# Tuning a minibinder against an Lrp/AsnC family regulator

The binder covered a mixed surface on an Lrp/AsnC family transcriptional regulator from Paracoccaceae, made up of strands, the loops around them, nearby helical side chains and the amino terminus. The 84-residue starting design met this surface mainly with its second helix.

Target sequence: MTCVFVQFRCTPGQTYAVANAIWDREVVSELYSTSGEFDLIAKVYIPDEADVGHYLSERLFDIPGIQRTLTTMTFKAF

Starting binder: MSREELIFEGLKRLSKLVMKYGISSEEFDQAKARARYYAERGEYDKAIEEARKAREEVRKRVEGVSAEEVLEEVKKLFEEAKAQ

Predicted complex (target, then binder):
Amino acid sequence: MTCVFVQFRCTPGQTYAVANAIWDREVVSELYSTSGEFDLIAKVYIPDEADVGHYLSERLFDIPGIQRTLTTMTFKAF
Amino acid sequence: MSREELIFEGLKRLSKLVMKYGISSEEFDQAKARARYYAERGEYDKAIEEARKAREEVRKRVEGVSAEEVLEEVKKLFEEAKAQ
């Protein structure tokens, strides 16, 4: 398994709707609202066999109200 | 229901138990992610193996008659998916 974090910048006023849609996809393990440039951060476990970019875009990035994403790969859990 | 639908329904019921009892775990999340990935690709034997692992992680962490009834229903869904 690969663990990644995805940050989402949402259309103003749509953060809760985007968050609910993300949850309903049943892909994320954790989802939080955040301060700063992005509005949400998600923790996602991805099978090692999958291409990370395609995995995320097929399951999450078509949700209306997402303006921008930033994916952070992880390599080691301490 | 198709094999994919049986697997997804079982995983959905497990996720509801996880939310109801606050029993999330990395082991459950990873097994669920693998099961869904394999089922979407038509790799049903692998999907069912991972779905059963996900069920076991919930079973270990929950108690009570209501939860046991849901776990038994999920077991039957995965057995039906295997038998097809």

All structures and binding outcomes described here came from computation, not from measurement. Each variant was built on the running best and compared with it, and its mutations were kept only if it took over that role. Mutations always refer to the binder.

## Helix 2 across the strands and loops

The first variant, Q30D, shortened a glutamine that rested against the target's Met1 and Tyr45. Taken on its own, it appeared to disfavor predicted binding strongly. The binder could no longer be placed reliably. Aspartate probably offered too little reach and put a charge beside largely nonpolar groups.

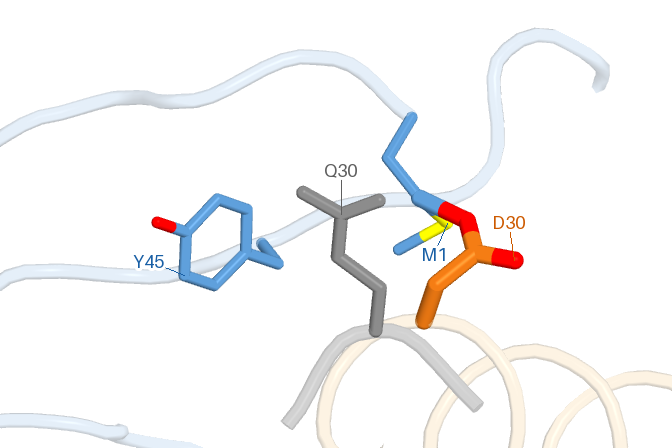
Q30D beside target Met1 and Tyr45, with the old side chain gray, the new one orange and the target's residues blue. These views use one predicted model apiece and draw its polar contacts as dashes; the description keeps to bonds found in a majority of the models.

K32F and Y38F came together. Binder Lys32 had formed a salt bridge with the target's Glu26, and binder Tyr38 a hydrogen bond with its Glu49. As a result of the pair, much predicted affinity was lost, and the binding mode became uncertain. Phenylalanine could supply neither polar interaction, though the blame could not be divided between the mutations.

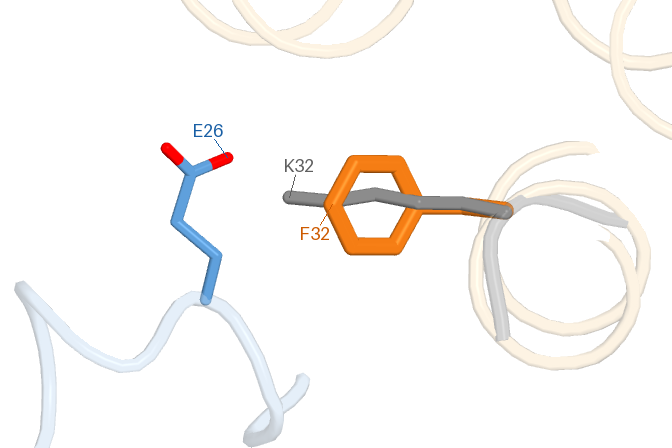
K32F near target Glu26, with the variant superimposed on the earlier design's pose.

E40M replaced a glutamate that formed a salt bridge with the target's Arg59. In summary, it was a predicted setback. No dependable complex emerged, plausibly because neutral methionine left the arginine without its countercharge.

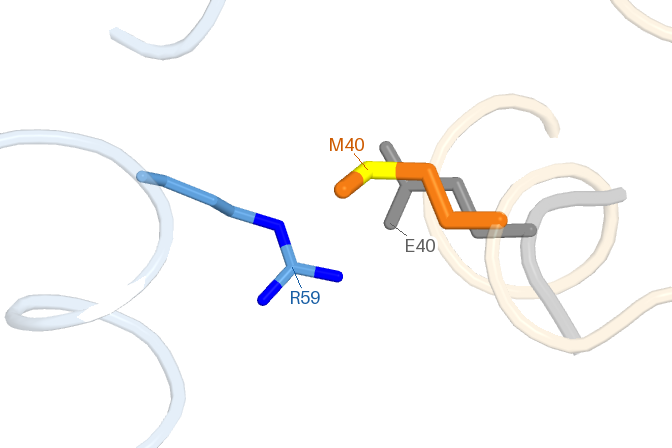
E40M near target Arg59.

Q30E swapped the amide lying against target Met1 and Tyr45 for a carboxylate. Modelled binding went down relative to the running best. Glutamate still touched both residues, so the contacts did not explain the decline. With the shape nearly unchanged, the added charge was the likely cost.

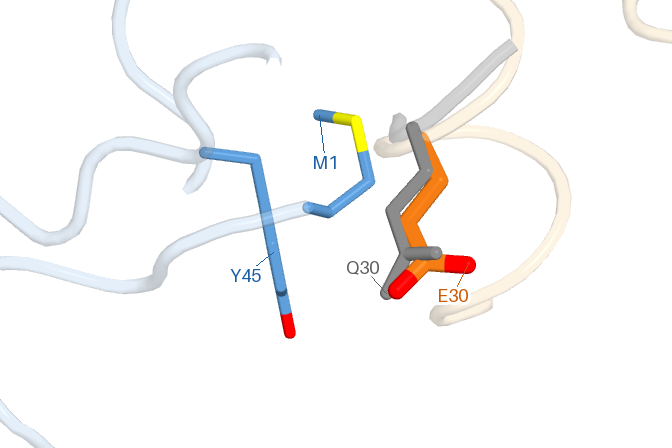
Q30E beside target Met1 and Tyr45.

E26L altered the binder's own Glu26, which formed a salt bridge with target Lys43 and both touched and hydrogen-bonded to target Tyr45. Binding dropped sharply, per the model, and the binder's position was left in doubt. Leucine might cover an aromatic ring, but it could neither accept a hydrogen bond nor pair with lysine.

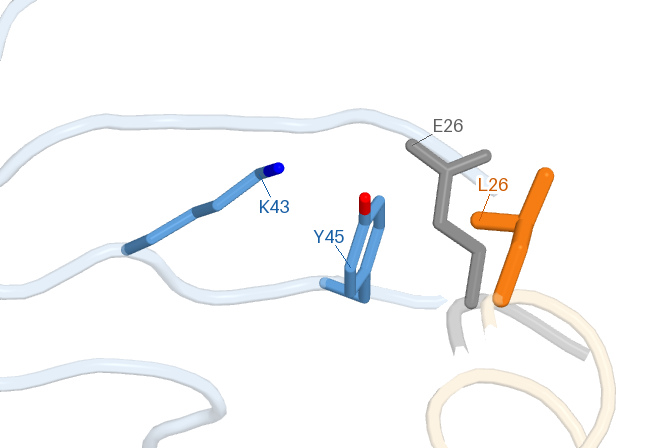
E26L near target Lys43 and Tyr45.

Y37R replaced a tyrosine nestled among the target's Pro47, Glu49, Ala50 and Tyr55. By itself, this mutation appeared to disfavor computed binding heavily. No trustworthy arrangement was found. Although arginine might have paired with Glu49, its flexible, charged chain was probably a poor substitute for a broad ring.

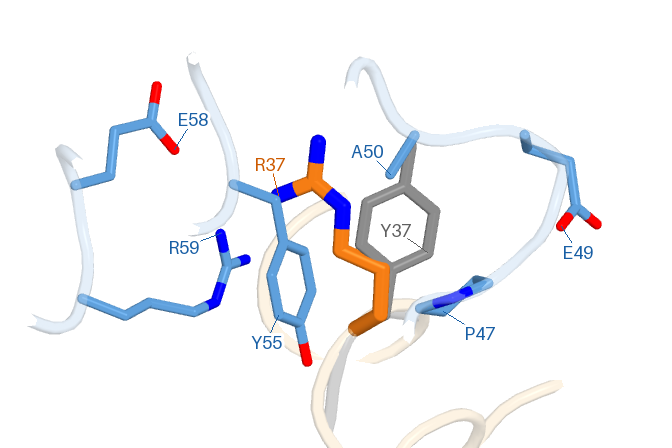
Y37R, overlaid on the earlier design's pose, near target Pro47, Glu49, Ala50, Tyr55, Glu58 and Arg59.

Q30L put a hydrocarbon side chain where glutamine met target Met1 and Tyr45. Predicted affinity was lost as a result, and the docking became unreliable. Nonpolar neighbors evidently did not guarantee a home for leucine. With both acids also falling short, the site seemed to suit a long, neutral, polar side chain.

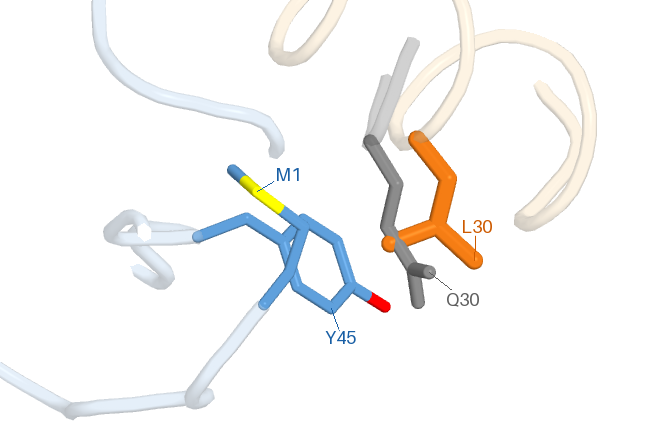
Q30L beside target Met1 and Tyr45.

D29I changed an aspartate that hydrogen-bonded to target Ser29 and lay against both it and Tyr45. The predicted verdict was a major setback, with no well-defined complex. The hydrogen bond was no longer possible, but shape may have mattered more, since isoleucine branches close to the backbone and can sit awkwardly on a helix.

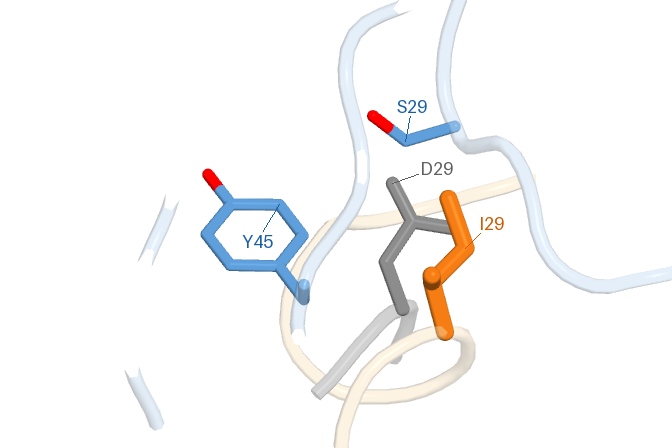
D29I near target Ser29 and Tyr45.

R34Y and Y37A were made together. Binder Arg34 had touched target Met1, while Tyr37 had covered the patch from target Pro47 to Tyr55. Computed binding fell far below the running best, and the model could not settle on a placement. Alanine presumably left that patch bare, although R34Y may also have contributed.

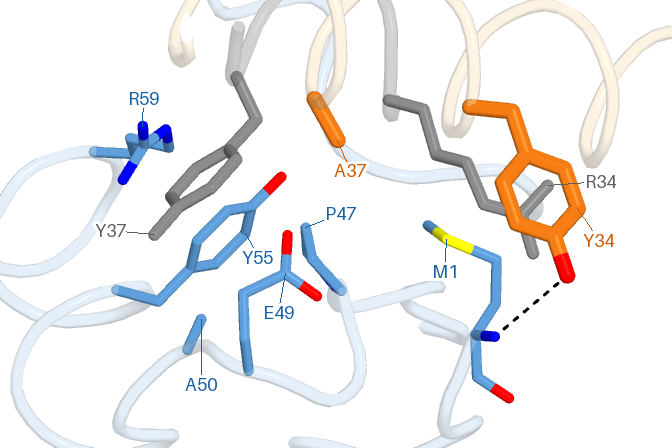
Y37A and R34Y near target Met1, Pro47, Glu49, Ala50, Tyr55 and Arg59.

## The charged contacts and the Tyr55 patch

K32H substituted histidine for the lysine paired with target Glu26. Binding dropped, according to the model, and the geometry of the complex was uncertain. Being shorter and mostly uncharged at neutral pH, histidine was unlikely to sustain the salt bridge.

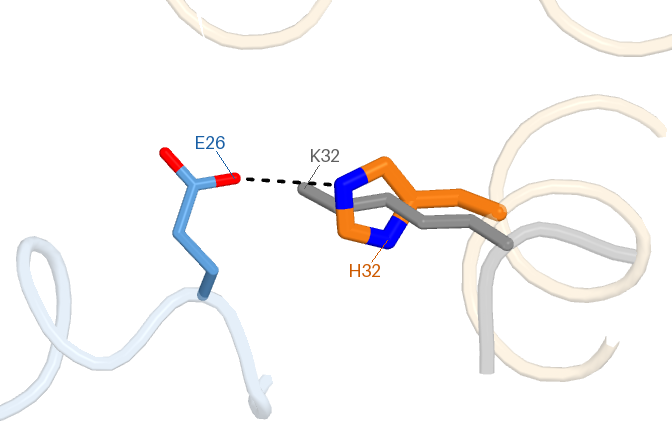
K32H near target Glu26.

Y37H offered a smaller ring in place of the tyrosine against target Pro47, Glu49, Ala50 and Tyr55. Alone, it appeared to weaken predicted binding greatly. The binder again lacked a reliable position. Aromatic character was apparently insufficient, and the ring probably had to be large and fairly hydrophobic too.

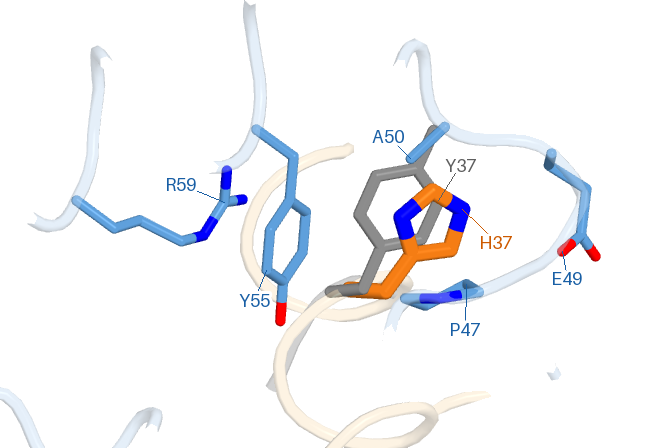
Y37H, superimposed on the earlier design's pose, near target Pro47, Glu49, Ala50, Tyr55 and Arg59.

E40I placed a branched side chain where glutamate had paired with target Arg59. Expected affinity declined as a result, and no convincing complex was obtained. Two differently shaped nonpolar residues had now fallen short here, pointing to the missing negative charge.

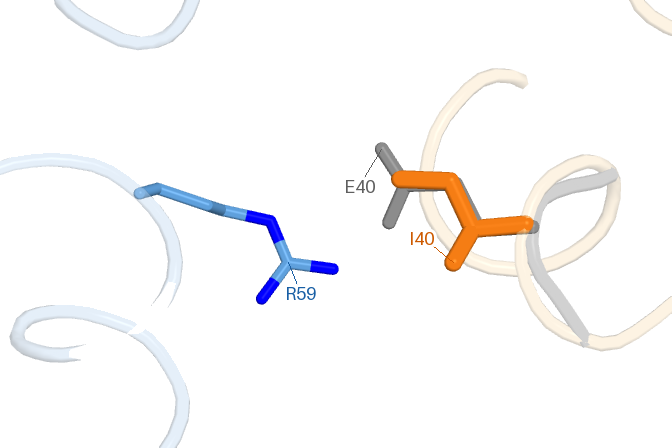
E40I near target Arg59.

K32M exchanged the lysine bridging to target Glu26 for a neutral chain of similar length. It amounted to a large predicted setback, leaving the binding mode unresolved. Because methionine roughly mimics lysine's hydrocarbon stem, the result suggested that the charged tip was what counted.

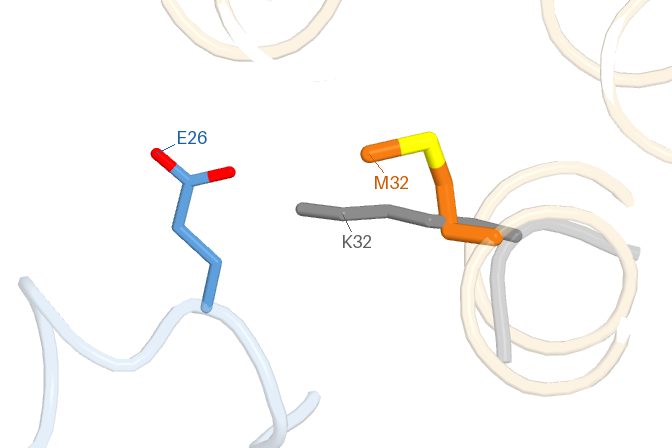
K32M near target Glu26.

K32R gave that same partner of target Glu26 a guanidinium group in place of its amine. Modelled binding went up, and this variant became the running best. Arginine kept the salt bridge and close contact, and added hydrogen bonds to the backbone of target Glu26 and Val28. Its flat tip carries several hydrogen-bond donors, which probably let it serve the acid and the loop backbone at once.

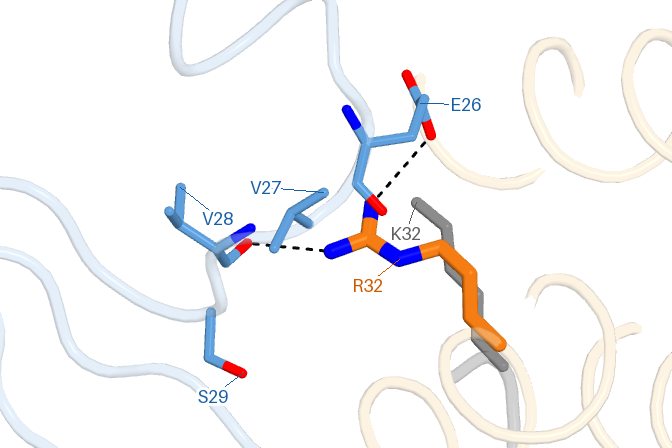
K32R beside target Glu26, Val27, Val28 and Ser29.

E26M came next. In the new running best, binder Glu26 touched and hydrogen-bonded to target Tyr45, though its salt bridge to Lys43 was not seen. Binding dropped, per the model. Methionine stayed against the ring but lost the hydrogen bond. Together with E26L, this implied that nonpolar contact could not replace the carboxylate.

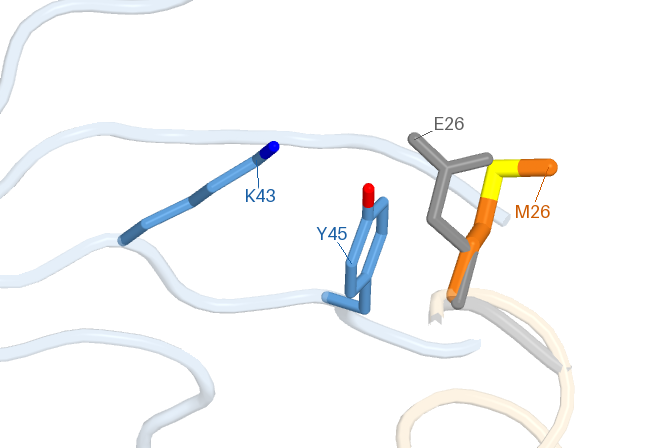
E26M near target Lys43 and Tyr45.

## Helix 1 and the neighboring face of helix 2

S15R lengthened a serine in helix 1 that hydrogen-bonded to target Glu26. On its own, the mutation appeared to favor predicted binding strongly, and it joined K32R in the running best. Arginine formed a salt bridge with that glutamate and lay against both it and target Trp23. Its reach and charge seemed well matched to an acid with an aromatic neighbor.

The rest of the interface shifted too. Binder Ala33 met target Tyr45, and binder Asp29 came near the like charge of target Glu30. Binder Glu26, Asp29 and Tyr38 lost their hydrogen bonds, so those were evidently not all indispensable.

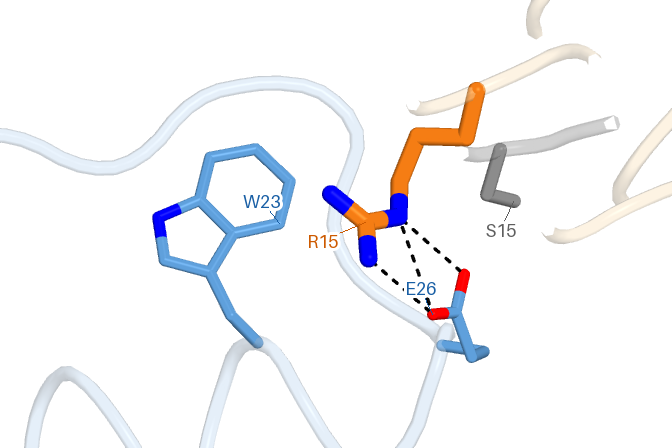
S15R beside target Trp23 and Glu26.

D29Y and Y37W were introduced together. Binder Asp29 lay against target Ser29 and Tyr45, close to Glu30, while binder Tyr37 now touched target Pro47, Glu49 and Ala50. Predicted affinity was gained as a result, and both mutations were carried forward.

Tyr29 kept the aspartate's packing without the charge repulsion, and Trp37 covered the same patch as before while also reaching target Tyr55. Binder Arg32 gained contact with target Val27 and a hydrogen bond to its backbone, and binder Ala33 traded Tyr45 for Met1. Relief of repulsion and a broader ring were both plausible benefits, but neither mutation was tested alone.

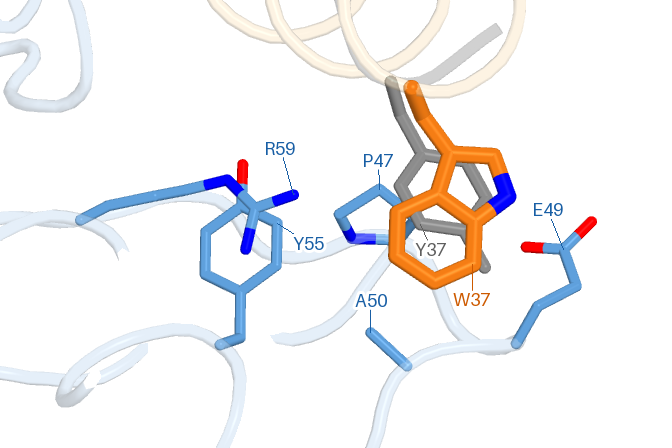
Y37W among target Pro47, Glu49, Ala50, Tyr55 and Arg59.

R15Y replaced the arginine that leaned on target Trp23 and paired with target Glu26. Overall, it was a severe predicted setback. Tyrosine touched both residues and hydrogen-bonded to the backbone of target Val28, but the salt bridge was gone. Binder Arg32 lost its hold on target Val27 and Val28, and binder Glu26 approached the like-charged target Glu30. The new hydrogen bond apparently could not repay the lost charge and the disturbance nearby.

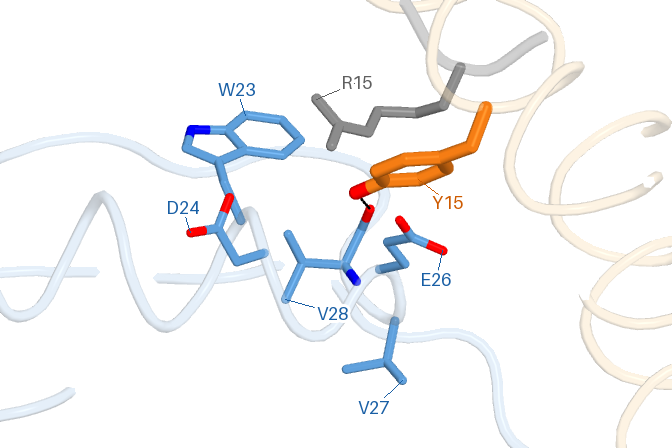
R15Y near target Trp23, Asp24, Glu26, Val27 and Val28.

K12R and R36M changed two binder residues that both rested against target Glu26. Computed binding fell well below the running best. Arg12 maintained its contact, whereas Met36 only grazed the glutamate. Binder Arg15 gained a hydrogen bond to the backbone of target Trp23, but Arg32 again let go of Val27 and Val28. That disruption, or the removal of a positive charge near the acid, may have been responsible, though neither mutation could be singled out.

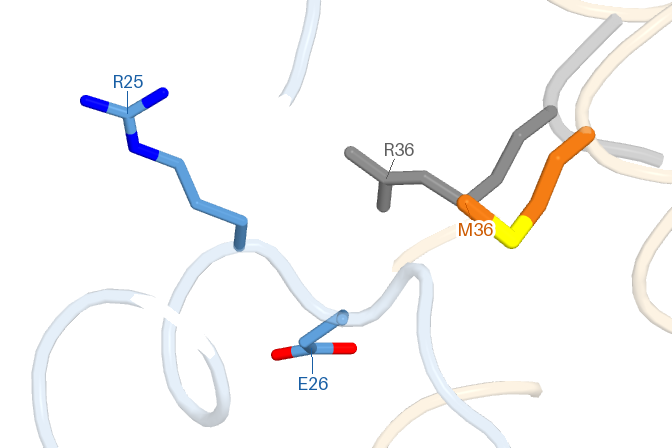
R36M near target Arg25 and Glu26.

## The interface as a whole

The best design combined S15R, D29Y, K32R and Y37W. It was predicted to bind far better than the starting design, with a confidently modelled interface.

Final binder: MSREELIFEGLKRLRKLVMKYGISSEEFYQARARARWYAERGEYDKAIEEARKAREEVRKRVEGVSAEEVLEEVKKLFEEAKAQ

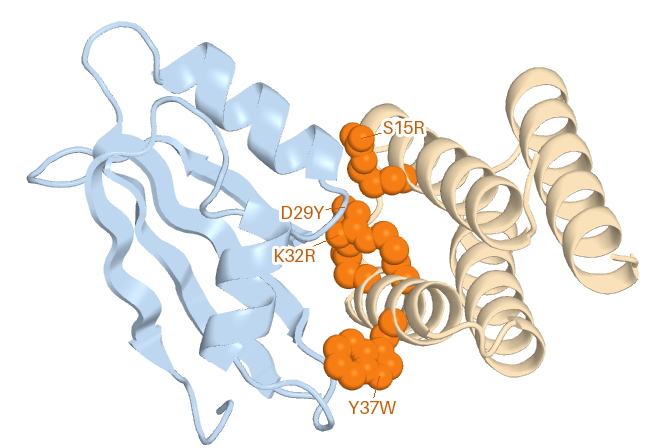
The final complex, with the target pale blue, the binder pale orange and the side chains that differ from the start shown as orange spheres.

The predictions favored positive charge around the target's Glu26. Arginine suited binder position 15, where it also met Trp23, and position 32, where it bonded to the loop backbone from Glu26 to Val28. Binder Lys12 and Arg36 flanked that site. They also favored glutamate at binder position 26, which in the final model engaged both target Lys43 and Tyr45, and at position 40, opposite target Arg59.

Between these charged sites, the models preferred neutral glutamine at binder position 30, against target Met1 and Tyr45. Position 37 called for a large aromatic ring over target Pro47, Glu49, Ala50 and Tyr55. Tryptophan there and tyrosine at position 29 were supported as a pair.

The changes to avoid, on these predictions, were neutral replacements for the salt-bridging residues, acids or leucine at position 30, isoleucine at 29, small or charged side chains at 37, and combinations that loosened Arg32's grip on the target's backbone.